How does an antibody grip a surface made of loose chain ends, short helices and the edge of a sheet? The site on this target, a Roadblock/LAMTOR2 domain-containing protein from Eubacteriales, mixes greasy side chains with charges and exposed backbone, and any polar group stripped of its water needs a new partner. All structures and outcomes here come from computation, not from measurement.

The target sequence: MIVSEEMKSVIKLITELDGYKCHGLVNYKKGVSALNEDSNPTDQSNFFPQQCTSIINTLFSSLKNLNGGTPNKLIVESSNMTMLIAIVNDTYFCGIGLEPNIDYQKASLALETLRKAIKLQY

The starting antibody Fv: VH: EVQLVESGGGLVQPGGSLRLSCATSGFTFSELAMSWVRQPPGKALEWLGFINSKKYGETTEYSASVKGRFSISRDNSQSILYLQMNTLRAEDSATYYCARLKTFTGKLDYWGQGTSVTVSS VL: DIVMTQSPSSLAVSAGEKVTMSCKSSQSLFSKEFNQEALAWYQQKPGQSPKLLIYWADDRASGVPDRFTGSGSGTDFTLTINGVQAEDLAVYYCKQSYSLFTFGGGTKLELK

Computed backbone of the complex, before any changes:
Amino acid sequence: MIVSEEMKSVIKLITELDGYKCHGLVNYKKGVSALNEDSNPTDQSNFFPQQCTSIINTLFSSLKNLNGGTPNKLIVESSNMTMLIAIVNDTYFCGIGLEPNIDYQKASLALETLRKAIKLQY
Amino acid sequence: EVQLVESGGGLVQPGGSLRLSCATSGFTFSELAMSWVRQPPGKALEWLGFINSKKYGETTEYSASVKGRFSISRDNSQSILYLQMNTLRAEDSATYYCARLKTFTGKLDYWGQGTSVTVSS
Amino acid sequence: DIVMTQSPSSLAVSAGEKVTMSCKSSQSLFSKEFNQEALAWYQQKPGQSPKLLIYWADDRASGVPDRFTGSGSGTDFTLTINGVQAEDLAVYYCKQSYSLFTFGGGTKLELK
């Protein structure tokens, strides 16, 4: 499928990041992945669509209560991972899971490249 | 506002050639794929082919019904999509639409108004 | 080549009624790469160009009213209109995007 080849070229920028663990595109209205597991190099590194959807929906709710607008990007640094999430539109978010202590600028650029490609081509 | 406007339709004899144009505005034309679709009078839509964006090499794909006779090209500096139709037959009589293609989903999200082509003696 | 079959070819209903129409493909449209059914629905009102309604079998395009619902998987897909309105008079086409593109033959919706 020609559609899948173009998506794979964008995903390559992400999967070649140092410390790469996983990535995803999630329909957060349904809480399901919009990319199959074959776009992740390891089966155990799946981007957790249900859990991330729950976090994102809570963030929408919390920011509304604080008059903080709508979420645009989420960065989570934990002892075992760095997770970057970008809101694409009212239906989708995309994200990258990485090892801790990564090149944040390079990872953020890769995330923005994915977000732009999804906005443009999806 | 995204706009697509087809032109160049008309009457042509069997075996003849015709070039259709699709003028576009309201988006960065070179970044998106484009498609041609036709509809014979009173009949169903028929997909004809697409041309990819500049980033993806402007590669083309065609339906079996027109492959070898039709070719799709684009002028990114003028934001114009083209359909060259050769060796025309009566069954090529239709309204021809251009449409913008989102290649990650396969959706045709904006369509022009169409231009009419009649192949007749 | 993937064959797309729509049924019925036409139907007539009263305003406010629920309408369903069928689209069947000659092979599965499930894309493992996208975890999605490569099926879209288009609406063509009389004298107008087609308009995208649904993509990935059940995702509404921007600006499409909630009364339009897509469903199905594999080879069997359904478009449902909950509470048909006068402006829904149109021909509805399904289209596969699994291997290039193929439109179905259309279902014409008429109001009584």
């Amino acid at each position: 499928m020609i559609v899948s080849e173009e998506m794979k070229s964008v995903i390559k920028l992400i999967t070649e990041l140092d410390g790469y663990k996983c990535h995803g595109l999630v329909n957060y209205k349904k809480g399901v992945s919009a990319l199959n597991e074959d776009s992740n190099p390891t089966d155990q590194s799946n981007f957790f669509p249900q859990q991330c959807t729950s976090i994102i929906n809570t963030l929408f709710s919390s920011l509304k209560n604080l008059n903080g607008g709508t979420p645009n990007k989420l960065i989570v640094e934990s002892s075992n991972m760095t997770m970057l999430i970008a809101i694409v539109n009212d239906t989708y978010f995309c994200g990258i899971g990485l090892e801790p202590n990564i090149d944040y600028q390079k990872a953020s650029l890769a995330l923005e490249t994915l977000r732009k490609a999804i906005k443009l081509q999806y | 506002e995204v706009q697509l406007v087809e032109s160049g339709g008309g009457l042509v004899q069997p075996g003849g050639s015709l070039r259709l144009s699709c003028a576009t505005s309201g988006f960065t034309f070179s970044e998106l794929a484009m498609s041609w679709v036709r509809q014979p009078p009173g009949k169903a839509l028929e997909w004809l082919g697409f041309i990819n964006s500049k980033k993806y090499g402007e590669t083309t794909e065609y339906s079996a019904s027109v492959k070898g006779r039709f070719s799709i090209s684009r002028d990114n500096s003028q934001s114009i999509l083209y359909l060259q139709m050769n060796t025309l037959r009566a069954e090529d009589s239709a309204t021809y639409y251009c449409a913008r293609l989102k290649t990650f989903t396969g959706k045709l999200d904006y369509w022009g108004q169409g231009t009419s082509v009649t192949v007749s003696s | 080549d993937i064959v797309m079959t729509q049924s019925p070819s036409s139907l007539a209903v009263s305003a406010g009624e629920k309408v369903t129409m069928s689209c069947k493909s000659s092979q599965s449209l499930f894309s493992k790469e996208f975890n999605q059914e490569a099926l879209a629905w288009y609406q063509q009102k009389p004298g107008q160009s087609p308009k995208l309604l649904i993509y990935w079998a059940d995702d509404r395009a921007s600006g499409v009213p909630d009364r339009f619902t897509g469903s199905g998987s594999g080879t069997d897909f359904t478009l449902t209109i909950n509470g048909v309105q006068a402006e829904d008079l149109a021909v509805y086409y399904c289209k596969q995007s699994y291997s290039l593109f193929t439109f179905g033959g259309g279902t014409k919706l008429e109001l009584k």

Numbering runs sequentially along each chain. Binder residues carry the label VH or VL, and unlabelled residues belong to the target. The starting design is the first running best.

We begin with VH threonine 105 to isoleucine, in CDR-H3. The threonine lies against Tyr122 and hydrogen-bonds to its backbone. This design ranks far lower, and no reliable binding arrangement emerges. Isoleucine is also beta-branched but is larger and has no hydroxyl, so the position probably needs something small and polar.

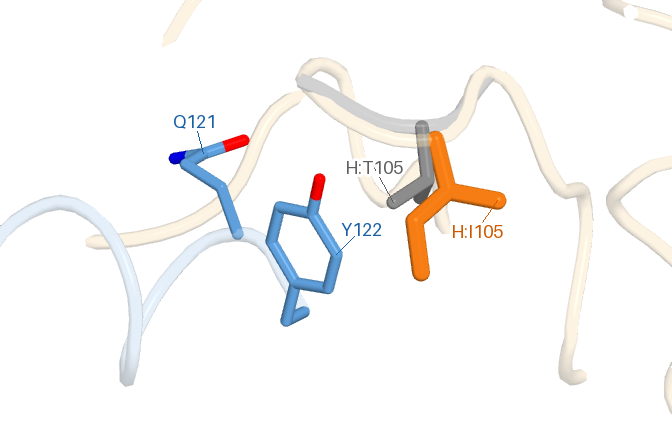
VH threonine 105 to isoleucine near Gln121 and Tyr122, with the old side chain gray, the new one orange and target residues blue. Only one of the repeated predictions is pictured each time, with dashes for its possible hydrogen bonds; the discussion ignores those that don't recur across predictions.

The second design combines VH phenylalanine 104 to valine with VL tryptophan 56 to phenylalanine. In CDR-H3, the phenylalanine reaches Glu6, Met7, Ala117, Ile118, Gln121 and Tyr122, while the CDR-L2 tryptophan touches and hydrogen-bonds to Tyr122. The predicted effect is positive, making this the running best. VH Val104 keeps the backbone bond to Gln121 and contacts Gln121 and Tyr122, and VL Phe56 meets both Met1 and Tyr122. Smaller side chains may let the target's two ends settle better, though the credit cannot be divided here.

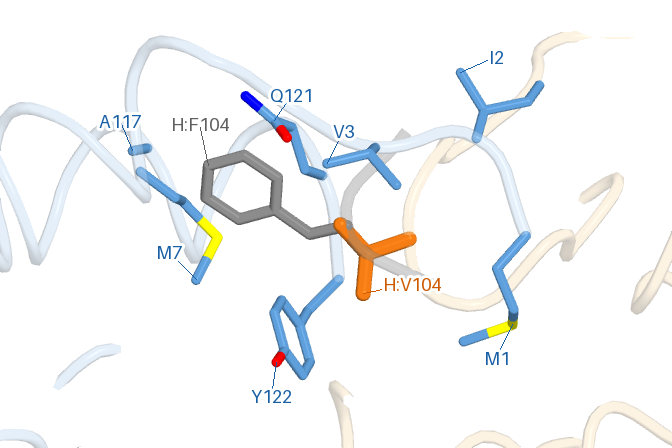
VH phenylalanine 104 to valine among Met1, Ile2, Val3, Met7, Ala117, Gln121 and Tyr122.

Next come VH glutamate 31 to isoleucine and VL phenylalanine 56 to tyrosine. The CDR-H1 glutamate now forms a salt bridge with Lys116 and touches Leu120, and the phenylalanine sits against Met1 and Tyr122. The pair ranks much lower, leaving the binder's placement uncertain. The lost charge or a hydroxyl forced into a tight space could be responsible.

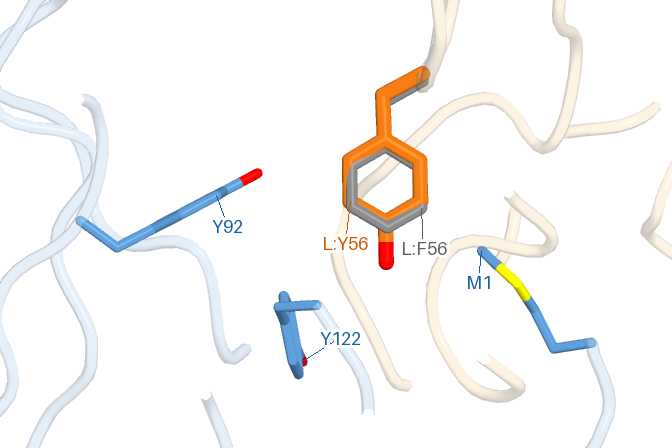
VL phenylalanine 56 to tyrosine beside Met1, Tyr92 and Tyr122.

The fourth design makes VL alanine 38 to glutamine and VL aspartate 59 to glycine. The CDR-L1 alanine touches Met1, and the CDR-L2 aspartate bonds to Asn27 and pairs with Lys30. Here the predicted effect is negative. Neither replacement holds a lasting target contact. Glutamine may fit poorly near Met1, or glycine may loosen its loop.

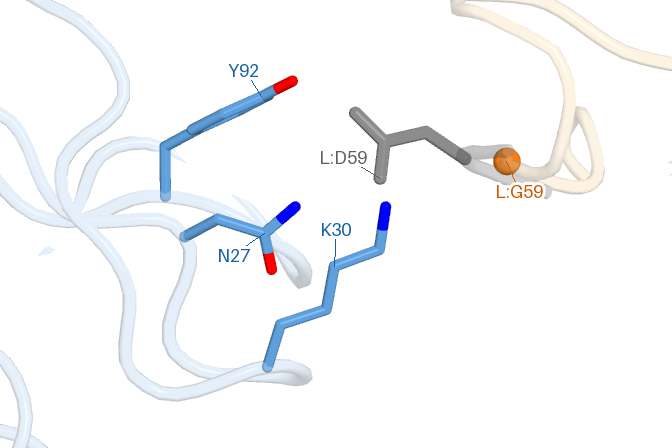
VL aspartate 59 to glycine near Asn27, Lys30 and Tyr92.

Consider VL tyrosine 98 to leucine, in CDR-L3, where the tyrosine shares a backbone hydrogen bond with Met1. The ranking is essentially unchanged, and the tyrosine stays. Leucine only grazes Met1, while VH Thr105 regains its bond to Tyr122. The ring seems dispensable.

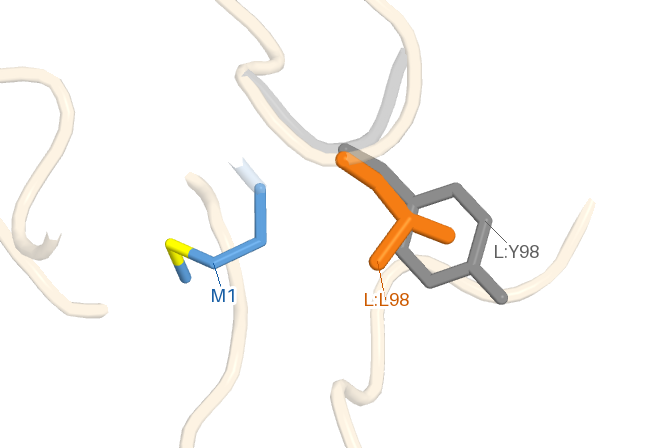
VL tyrosine 98 to leucine beside Met1.

The sixth design pairs VH glutamate 31 to tryptophan with VL glutamine 36 to methionine. The glutamate engages Lys116 and Leu120, whereas the CDR-L1 glutamine just brushes Ala34. It ranks lower. Tryptophan covers Lys116 and Leu120 without a salt bridge, methionine finds no consistent partner, and VL polar links to Lys8, Asp90 and Tyr92 disappear. Added nonpolar bulk apparently fails to repay these losses.

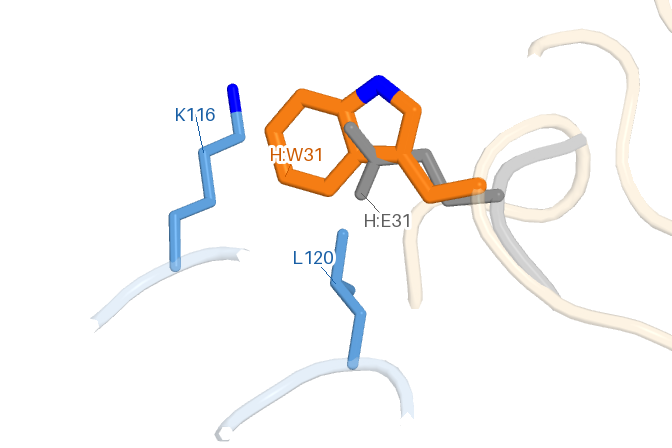
VH glutamate 31 to tryptophan near Lys116 and Leu120.

Now take VH tyrosine 56 to glutamine with VL glutamine 36 to serine. The CDR-H2 tyrosine rests against Glu5, and the glutamine again skims Ala34. This design ranks higher and becomes the running best. VH Gln56 hydrogen-bonds to the Glu5 backbone, VL Ser36 makes no persistent contact, and VH Thr103 gains backbone bonds to Ile2 and Gln121. A flexible amide plausibly suits this acidic helix, but either substitution could contribute.

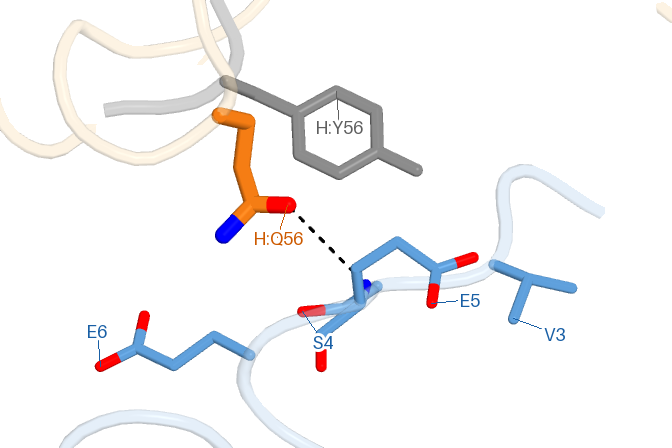
VH tyrosine 56 to glutamine alongside Val3, Ser4, Glu5 and Glu6.

The eighth design carries VH glutamate 31 to leucine and VL serine 97 to asparagine. The glutamate at this stage touches only Leu120, and the CDR-L3 serine bonds backbone to backbone with Met1. The predicted effect is neutral, so neither is kept. Both contacts survive, suggesting that the charge at VH 31 is not essential in this setting.

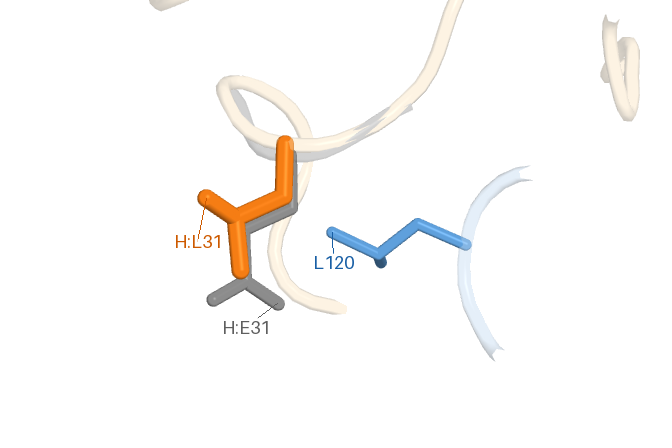
VH glutamate 31 to leucine beside Leu120.

Then comes VL aspartate 59 to proline, replacing a salt-bridge partner of Lys30. The design ranks higher and takes over as the running best. Proline nestles against Thr91, neighbouring VL Tyr55 bonds to Asn89 and contacts Tyr92, and VH Thr103 trades its backbone bonds for a hydrogen bond to Gln121. Unlike glycine, proline offers rigidity and a nonpolar surface, which may outweigh the lost charge.

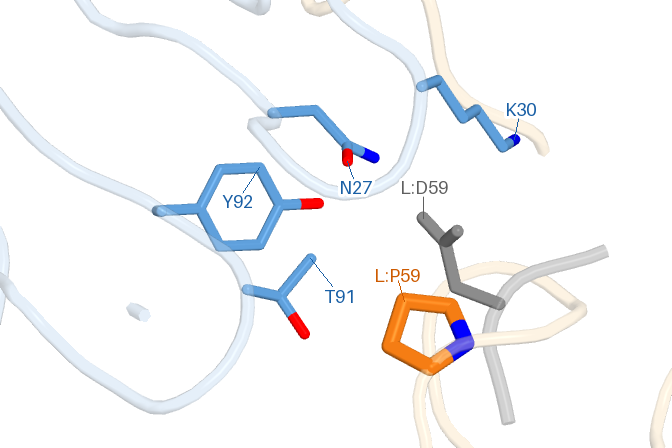
VL aspartate 59 to proline near Asn27, Lys30, Thr91 and Tyr92.

The tenth design joins VH lysine 55 to histidine with VH threonine 103 to aspartate. The CDR-H2 lysine pairs with Glu6, and the CDR-H3 threonine touches Ile2 and bonds to Gln121. The predicted effect is strongly negative, with no trustworthy complex. Histidine is mostly uncharged and aspartate would put a charge beside greasy Ile2, so either could be at fault.

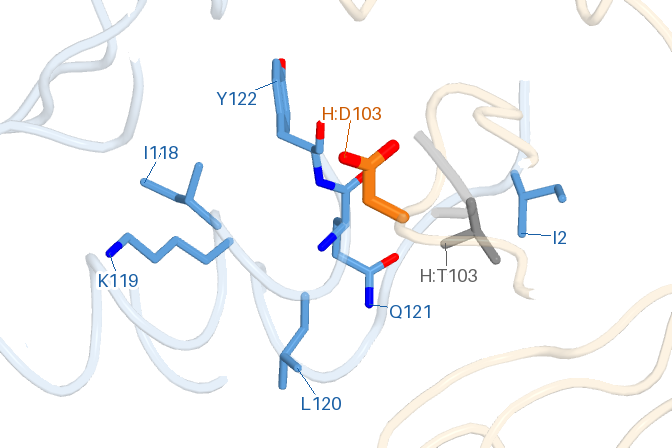
VH threonine 103 to aspartate, overlaid on the earlier design's pose, with Ile2, Ile118, Lys119, Leu120, Gln121 and Tyr122.

Another design makes VH lysine 55 to leucine and VL phenylalanine 56 to proline, replacing the partner of Glu6 and the ring against Met1 and Tyr122. It ranks far lower. Leucine hardly reaches Glu6, proline only brushes Lys30, and VL Tyr55 lets go of Asn89 and Tyr92. Losing the salt bridge and losing the ring are both plausible causes.

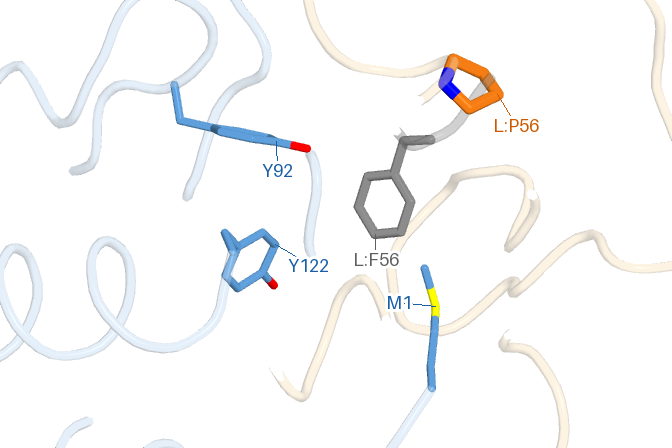
VL phenylalanine 56 to proline near Met1, Tyr92 and Tyr122.

The twelfth design makes only VL phenylalanine 56 to tryptophan, restoring the starting residue beside Met1 and Tyr122. Its predicted effect is sharply negative. Tryptophan keeps both contacts and adds Tyr92, but VH Thr103 and VH Thr105 lose their bonds to Gln121. The bigger ring probably disturbs CDR-H3, which suggests that phenylalanine contributed to the second design's gain.

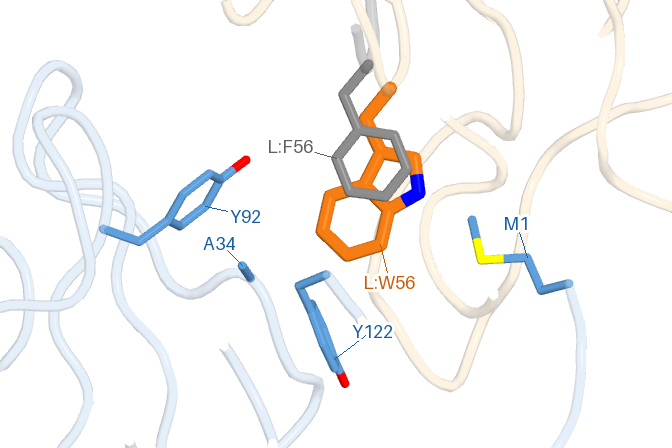
VL phenylalanine 56 to tryptophan among Met1, Ala34, Tyr92 and Tyr122.

Next are VH glutamine 56 to asparagine and VH valine 104 to phenylalanine. The glutamine touches Glu5 and bonds to its backbone, while the valine lies along Gln121 and Tyr122. Together they rank much lower. Asparagine bonds to the backbone of Glu5 and Glu6, and phenylalanine adds Ser4 and Met7, yet VL Ser31, VL Phe34 and VL Phe56 all lose Met1. The ring may displace the target's N-terminus, although the asparagine cannot be ruled out.

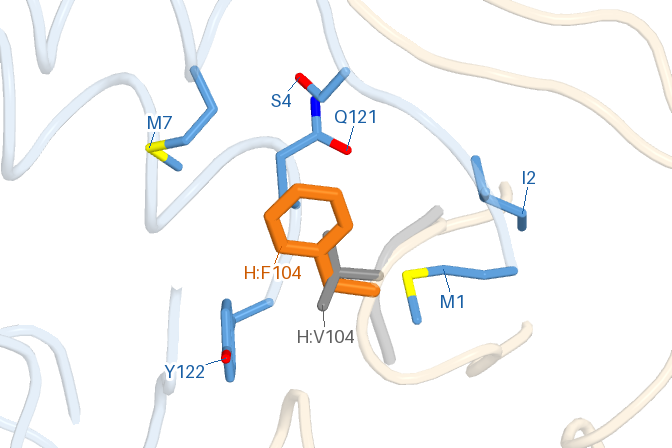
VH valine 104 to phenylalanine among Met1, Ile2, Ser4, Met7, Gln121 and Tyr122.

The fourteenth design makes VL serine 97 to threonine, where the serine's backbone bonds to Met1. It ranks about level and is not adopted. The bond persists, as it did with asparagine, presumably because it depends little on the side chain.

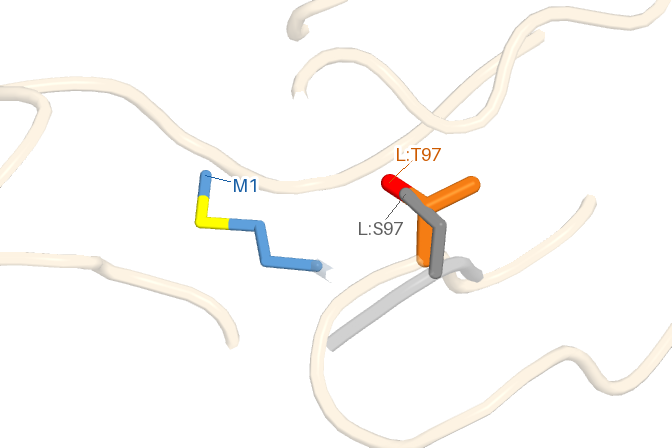
VL serine 97 to threonine beside Met1.

The overall best is the ninth design, carrying VH Gln56, VH Val104, VL Ser36, VL Phe56 and VL Pro59. It ranks far higher than the start, and its interface is predicted with confidence.

Its sequence: VH: EVQLVESGGGLVQPGGSLRLSCATSGFTFSELAMSWVRQPPGKALEWLGFINSKKQGETTEYSASVKGRFSISRDNSQSILYLQMNTLRAEDSATYYCARLKTVTGKLDYWGQGTSVTVSS VL: DIVMTQSPSSLAVSAGEKVTMSCKSSQSLFSKEFNSEALAWYQQKPGQSPKLLIYFADPRASGVPDRFTGSGSGTDFTLTINGVQAEDLAVYYCKQSYSLFTFGGGTKLELK

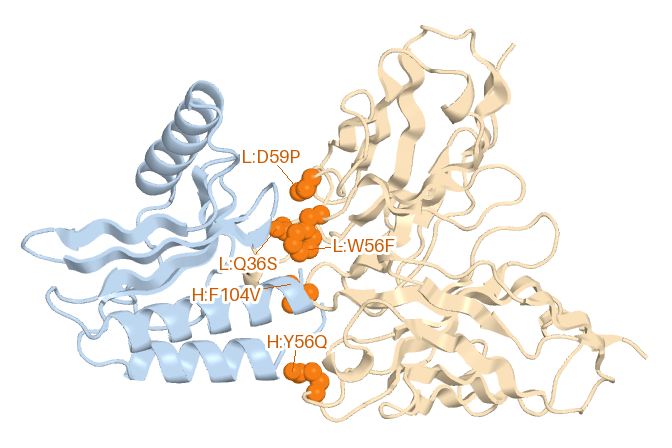
The final complex, with the target pale blue, the binder pale orange and side chains that differ from the start as orange spheres.

The predictions favor a binder that holds both ends of the target chain together. CDR-H3 follows Gln121 and Tyr122, with threonines at VH 103 and VH 105 around a compact valine at VH 104. Phenylalanine at VL 56 spans Met1 and Tyr122, helped at Met1 by VL Phe34 and the CDR-L3 backbone. Around this centre, the favored design places lysine at VH 55 for Glu6, glutamine at VH 56 for Glu5 and proline at VL 59 for Thr91, though only the proline was tested alone. VL 97 and VL 98 appear tolerant.

The clearest things to avoid are isoleucine at VH 105 and tryptophan at VL 56. Paired substitutions also caution against tyrosine or proline at VL 56, a charge at VH 103, a ring at VH 104 and removal of VH Lys55. At this site, the predictions favor side chains that fit without crowding over those that merely touch more of the target.